# Designing a nanobody against Rof

Our target is Rof, a transcriptional antiterminator from Gammaproteobacteria: MSSNDYQPISCDLHSEYELLAMHRKPVTVQYLDDQGAEQHFQGIIKDLVTRDGAEYMQLEGEDGTLEVRLDRIERVRKH

Here is the starting nanobody, numbered sequentially along its chain: QVQLVESGGGLVQAGGSLRLACIASGRTSSIAAMAWFRQAPGKEREFVAAITVLVGSTYYGESVKGRFTISRDNAKNTVYLQMNRLKPEDTAVYFCAAREELIRHSFRPEDFDFWGQGTQVTVSS

Predicted structure:
Amino acid sequence: MSSNDYQPISCDLHSEYELLAMHRKPVTVQYLDDQGAEQHFQGIIKDLVTRDGAEYMQLEGEDGTLEVRLDRIERVRKH
Amino acid sequence: QVQLVESGGGLVQAGGSLRLACIASGRTSSIAAMAWFRQAPGKEREFVAAITVLVGSTYYGESVKGRFTISRDNAKNTVYLQMNRLKPEDTAVYFCAAREELIRHSFRPEDFDFWGQGTQVTVSS
């Protein structure tokens, strides 16, 4: 996965994600996969990480884990 | 379900000020952002301002930046829109809206789940 086309999200939205992670809020994340298809993942945000010039959300849920680039996340709903 | 009720609209002379309030009730713990939209006759709803619940970040439409201020009273589930230096082109029905999702850089009407019935603001020249 190439990170050279990464489009950073706003600092304000990043802070919203950080607070959800800190408070261990269960969320549903709607995101676009590598093929542009809509996917959903339900779980807890474990961390926000920066790697090779891109930012990622790491989630753990009942059905496993997900790492997704922040600019591919369309919507996050807290529970 | 979330219910939104606006208040504070009315008639005001150009250059004047008005403060709108929007009270949320029901399942308000699910709200991620609240916003104001407006609609003038014959036009589509236009984004005015938004505030996020957790961080409290504020966003403004270009036509109102520097004149309008959105704020939130967390204890009362109330969002305010302070409108200063009003112009006749600010005349519209103002709608309060709420959404349950954090959405990247989007304040389109279709992204909001709950709507108030609107309050009329009329700015005379």

Every structure and every change in binding here is predicted, and none is measured.

## I103Y

We begin with I103Y, which gives a worse predicted binder. It puts a large aromatic side chain in place of Ile103, in the nanobody's CDR3 loop. Neither version can be placed reliably on Rof, so contacts offer no explanation. The starting sequence remains our working design.

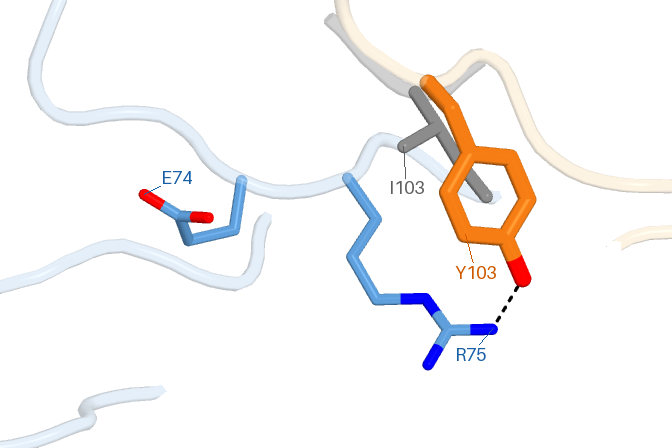
I103Y beside Rof's Glu74 and Arg75, with the old side chain gray, the new one orange and target residues blue. The close-ups each come from a single predicted structure, whose polar contacts are dashed; the description keeps to bonds found in a majority of the models.

## L102M

Next door, L102M is predicted to destabilize the complex. Methionine is hydrophobic like leucine, but unbranched and more flexible. The binding arrangement is uncertain with either, so we cannot say which difference matters. We keep leucine.

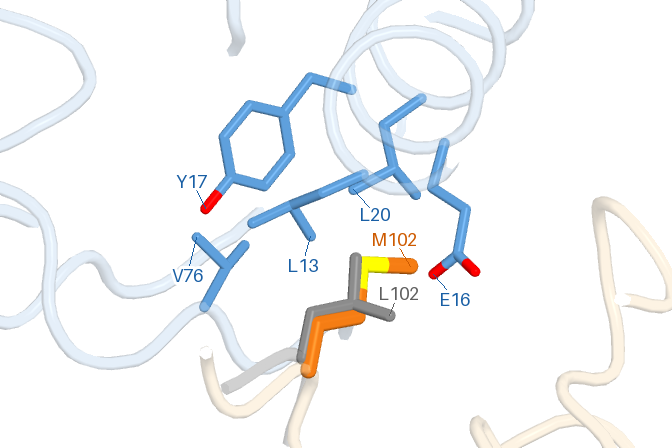
L102M with Rof's Leu13, Glu16, Tyr17, Leu20 and Val76.

## S57P

Over in CDR2, S57P is expected to disfavor binding. Proline removes a hydroxyl and restricts the backbone. Either could be costly, but we still have no trustworthy complex to inspect. Serine stays.

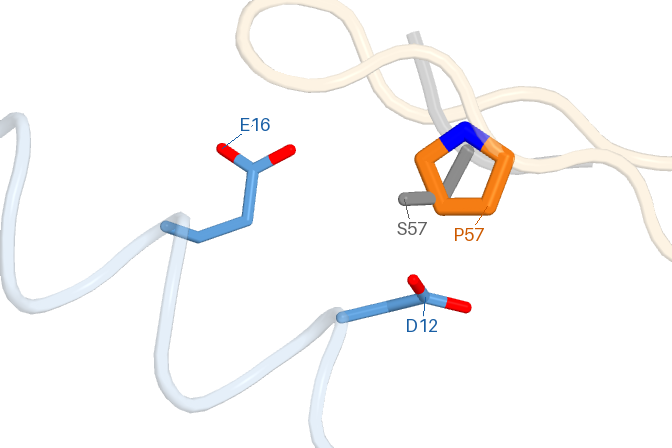
S57P with Rof's Asp12 and Glu16.

## E101D

After E101D, in CDR3, predicted affinity improves. The design with glutamate has no dependable placement, but with aspartate we can finally read an interface. The binder's Asp101 lies against Arg75 and Arg77 of a Rof strand and forms salt bridges with both.

Notice that the charge is the same and the side chain is just one carbon shorter. Perhaps that holds the carboxylate at a better distance from the arginines, with less flexibility to lose. This becomes the working design.

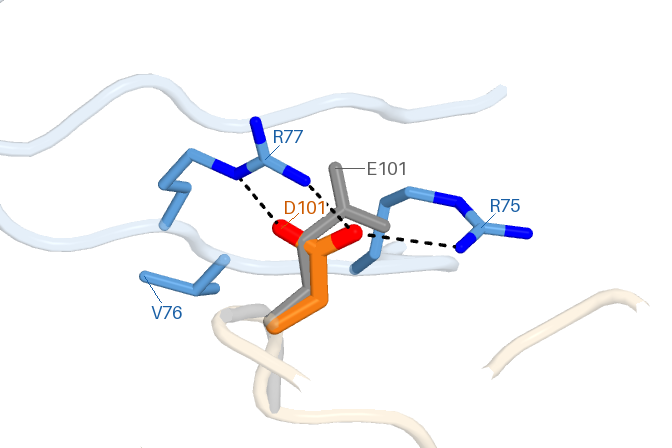
E101D with Rof's Arg75, Val76 and Arg77.

## S57Y

S57Y looks neutral for predicted affinity. The binder's Ser57 touches and hydrogen-bonds to Asp12, on a Rof helix. Tyrosine still touches Asp12, but reaches Rof's Ser15 and makes its hydrogen bond there instead. The binder's Val55 also picks up Rof's Leu19. This seems to be an even trade, and we keep serine.

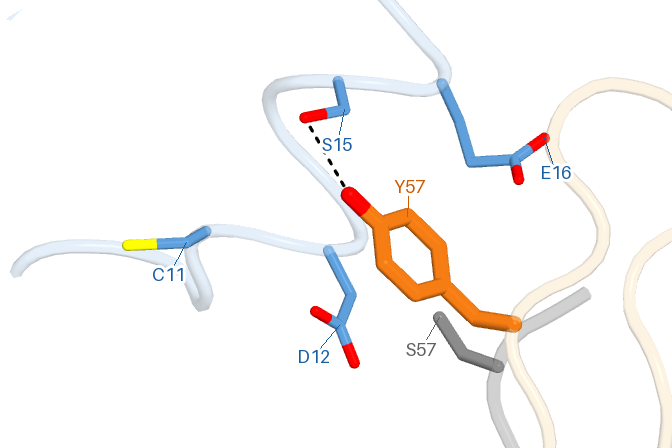
S57Y with Rof's Cys11, Asp12, Ser15 and Glu16.

## S29I

In CDR1, S29I also comes out as neutral for computed affinity. The binder's Ser29 makes a backbone hydrogen bond to Rof's Lys78, whereas isoleucine only grazes that residue. The bond apparently contributes little, and we leave this change behind.

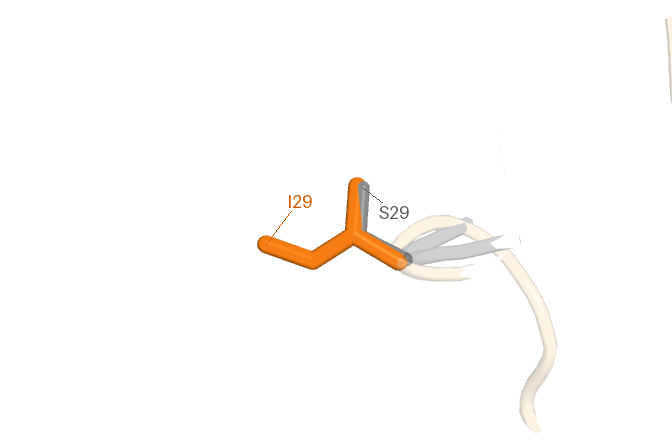
S29I, with no target residue near enough to be drawn.

## I103R

I103R makes a much worse predicted binder. The nanobody's Ile103 rests against Rof's Arg75, and with arginine in its place the complex can no longer be modelled reliably. A positive charge beside another positive charge is a plausible cause, and so is the longer side chain. We keep isoleucine.

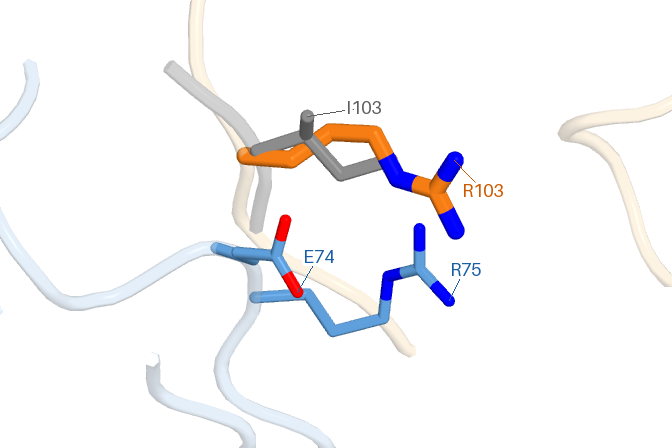
I103R with Rof's Glu74 and Arg75.

## I103P

At the same position, I103P leaves the predicted stability of the complex about unchanged. Proline gives up Rof's Arg75 and just brushes its Leu13.

The surrounding interface shifts too. The binder's Ala32 meets Rof's Lys78, its Glu100 makes a backbone-to-backbone hydrogen bond with that lysine, and its Thr52 gains packing against Rof's Glu16. Meanwhile, the binder's Ser57 and Tyr59 lose their hydrogen bonds to Rof's Asp12, and its Asp101 loses the salt bridge to Rof's Arg77.

Gains and losses seem to cancel, so isoleucine stays. With tyrosine and arginine in mind, we might infer that this position prefers something compact and uncharged.

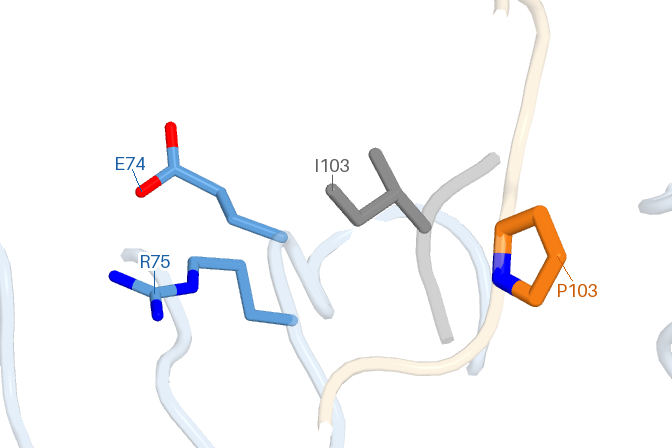
I103P with Rof's Glu74 and Arg75.

## L102I

L102I strongly favors binding in the prediction. The binder's Leu102 sits against Glu16 and Tyr17 of the Rof helix, while its backbone hydrogen-bonds to the backbone of Val76 in the Rof strand. Isoleucine keeps that bond and the Glu16 contact, and exchanges Tyr17 for Leu20.

CDR2 actually loses contacts: Thr52 and the backbone of Val55 stop hydrogen-bonding to Rof's Glu16, and Leu54 leaves Rof's Leu19.

So why the large gain? The contacts alone don't account for it. Isoleucine branches close to the backbone and favors an extended conformation, which may suit pairing with a strand. Its shape may also fit better against the helix. We carry L102I forward alongside E101D.

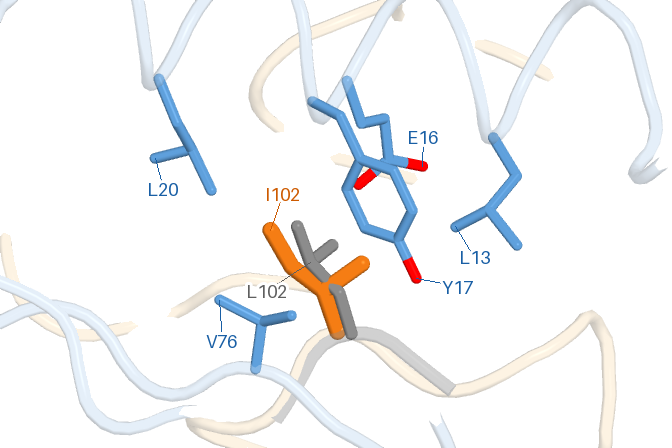
L102I with Rof's Leu13, Glu16, Tyr17, Leu20 and Val76.

## S57A

After S57A, predicted affinity is essentially unchanged. Alanine still touches Rof's Asp12, but the serine's hydrogen bond to it is gone, as is the one from the binder's Tyr59. Those bonds seem dispensable, perhaps because water can take their place. The working design keeps serine.

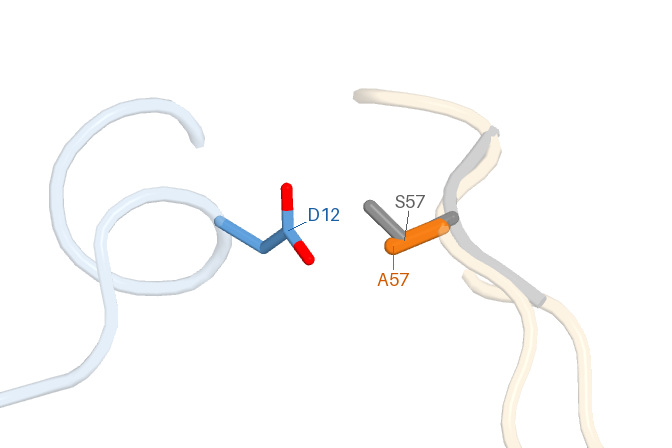
S57A with Rof's Asp12.

## T52R

T52R, in CDR2, brings a predicted gain in affinity. The binder's Thr52 simply lies against Rof's Glu16. Arginine keeps that contact and adds a salt bridge, which probably outweighs the binder's Leu54 slipping away from Rof's Leu20.

Compare this with position 103. There, arginine replaces a residue touching a positive side chain, and here it finds a negative one. T52R joins the working design.

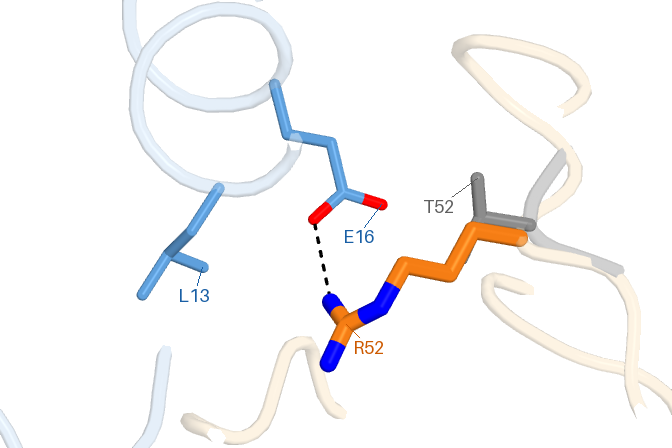
T52R with Rof's Leu13 and Glu16.

## I102R

I102R is predicted to reduce affinity sharply. The binder's Ile102 fits against Rof's Glu16 and Leu20 and pairs with the backbone of Val76. With arginine, we lose any reliable picture of the complex. Even with a glutamate nearby, a long charged side chain is probably ill suited to this partly hydrophobic spot. Isoleucine stays.

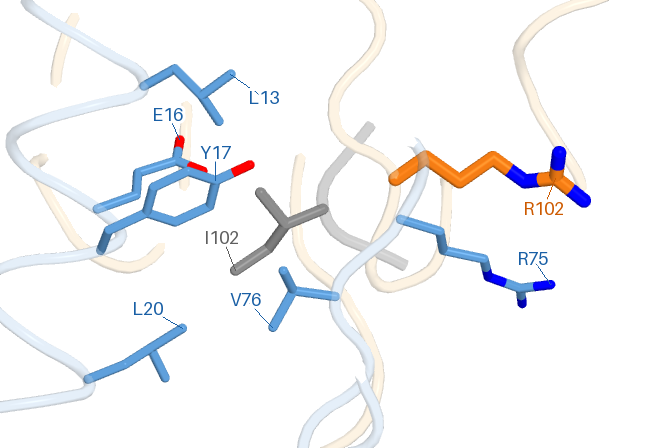
I102R with Rof's Leu13, Glu16, Tyr17, Leu20, Arg75 and Val76.

## S29Y

S29Y gives a binder predicted to be about as good as the working design. Serine and tyrosine both make the backbone hydrogen bond to Rof's Lys78, and the ring finds no new partner. We keep serine.

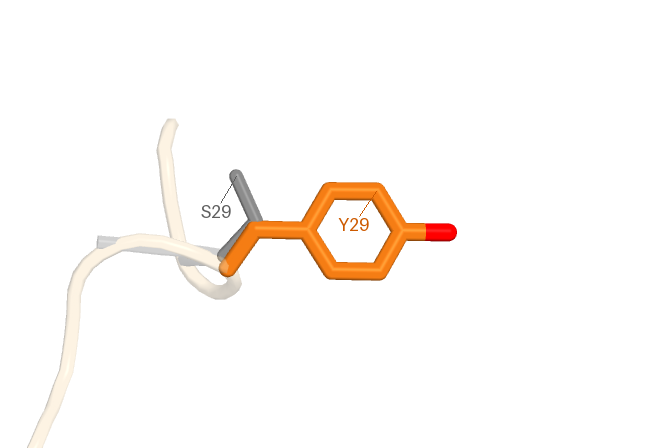
S29Y, with no target residue near enough to be drawn.

## I102N

I102N greatly destabilizes the predicted complex. In place of isoleucine's contacts with Rof's Glu16, Leu20 and Val76, we again have an uncertain placement. Asparagine is close to isoleucine in size, but polar, so excess bulk is an unlikely cause.

Taken with leucine, methionine and arginine, this suggests that position 102 needs both hydrophobicity and a particular shape. We stay with isoleucine.

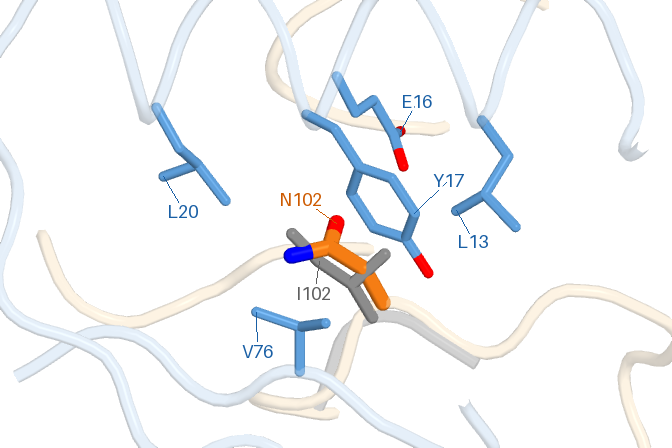
I102N with Rof's Leu13, Glu16, Tyr17, Leu20 and Val76.

## V55H

Back in CDR2, V55H is expected to disfavor binding. The binder's Val55 rests on Rof's Ser15 and Glu16. Histidine keeps both, reaches Asp12 and adds a backbone hydrogen bond to Glu16. The binder's Leu54 gains its own backbone bond to Glu16 and touches Rof's Leu20 again.

Against all that, the binder's Ile102 loses contact with Glu16. Disturbing such a sensitive position may be the cost, though we can't be sure. More contacts need not mean stronger predicted binding, and we keep valine.

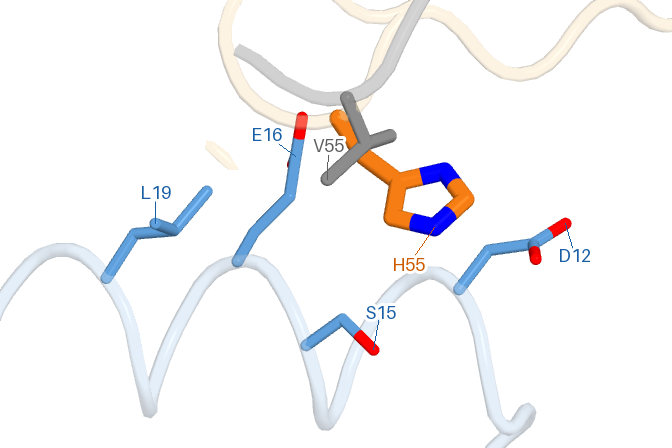
V55H with Rof's Asp12, Ser15, Glu16 and Leu19.

## D101L

After D101L, predicted affinity falls steeply. Leucine touches Rof's Arg75 and Arg77 just as aspartate does, but cannot form the salt bridges. The binder's Asp111 also loses its salt bridge to Arg75, and its Glu100 no longer lies against Arg77. In CDR2, Val55 takes over from Ser57 in touching Rof's Asp12.

Filling the space is evidently not enough. These arginines seem to need a negative partner, and given the glutamate we start from, preferably a short one. Aspartate stays.

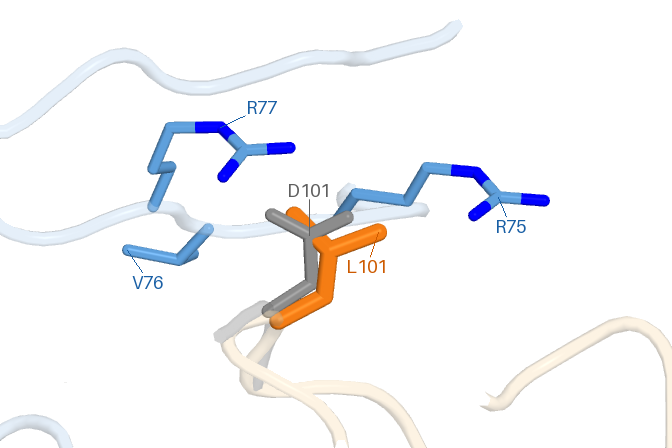
D101L with Rof's Arg75, Val76 and Arg77.

## S29I

We return to S29I, now with Ile102 and Arg52 in the binder, and again the prediction shows no real change in affinity. This time isoleucine preserves serine's backbone hydrogen bond to Rof's Lys78. The outcome is the same with or without that bond, so the position appears tolerant. We keep serine.

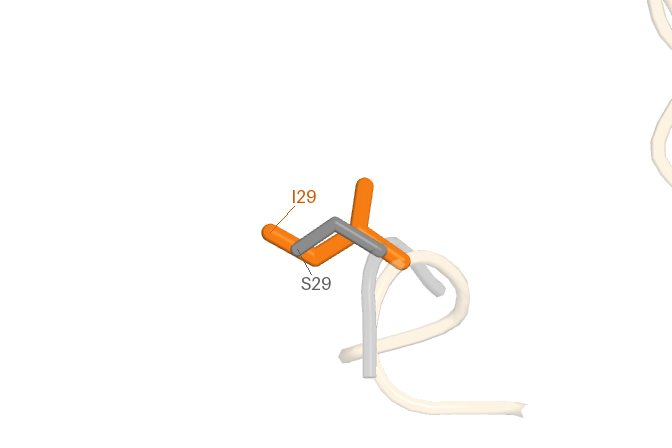
S29I, with no target residue near enough to be drawn.

## R104P

R104P, in CDR3, is predicted to enhance affinity. The binder's Arg104 hydrogen-bonds to the backbones of Rof's Gln7 and Asp71 and lies against Ile9, Leu13 and Asp71. Proline keeps only Leu13.

Elsewhere, the binder's Leu54 settles against Rof's Leu19 and Leu20. Its Arg52 loses packing against Rof's Glu16 but keeps the salt bridge, Ser57 loses its hydrogen bond to Rof's Asp12, and Ile102 moves off Rof's Leu20.

The lost contacts certainly don't explain a gain. Proline may stiffen CDR3 in a useful shape, and the new hydrophobic contacts of Leu54 may help. We adopt this change.

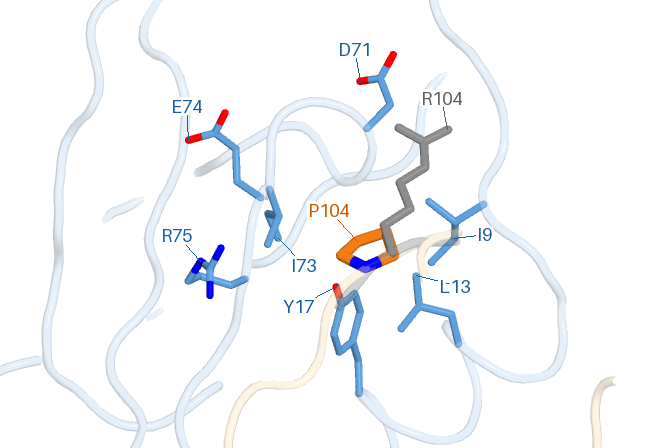
R104P with Rof's Ile9, Leu13, Tyr17, Asp71, Ile73, Glu74 and Arg75.

## The resulting design

Our best design is T52R+E101D+L102I+R104P. Its predicted binding is far better than the start's, and its interface is modelled with confidence.

Here is its sequence: QVQLVESGGGLVQAGGSLRLACIASGRTSSIAAMAWFRQAPGKEREFVAAIRVLVGSTYYGESVKGRFTISRDNAKNTVYLQMNRLKPEDTAVYFCAAREDIIPHSFRPEDFDFWGQGTQVTVSS

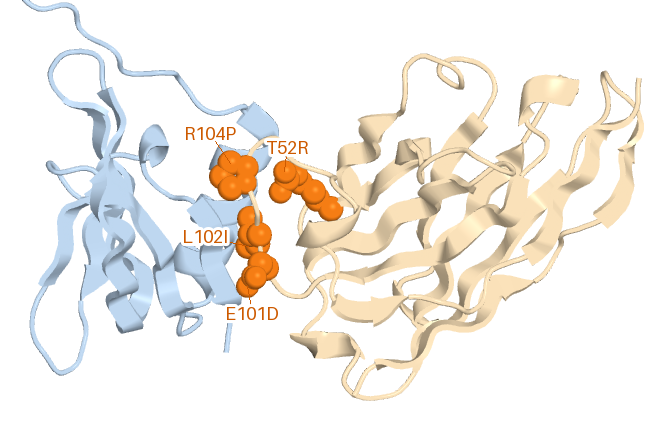
The whole final complex, with Rof pale blue, the nanobody pale orange and the side chains that differ from the start as orange spheres.

## What Rof wants from a binder

The predictions favor a binder that spans a positively charged strand and a helix bearing both acidic and hydrophobic residues.

At the strand, they favor a short acid at binder position 101, bridging Rof's Arg75 and Arg77, with the binder's Glu100 also pairing with Arg77. Position 102 does best with isoleucine, whose side chain touches Rof's Glu16 and Val76 while its backbone pairs with Val76. A compact, uncharged residue suits 103, beside Rof's Arg75, and proline suits 104, against Rof's Leu13.

At the helix, they favor arginine at binder position 52 to pair with Rof's Glu16. The binder's Leu54 covers Rof's Leu19 and Leu20, its Val55 rests on Ser15 and Glu16, and its Ser57 and Tyr59 meet Asp12. Positions 29 and 57 allow some variety, with no predicted gain from the changes tried.

Above all, the predictions warn against removing the charge at 101, putting a polar or charged side chain at 102, or placing arginine at 103. The penalties are smaller for methionine at 102, tyrosine at 103, histidine at 55 and proline at 57.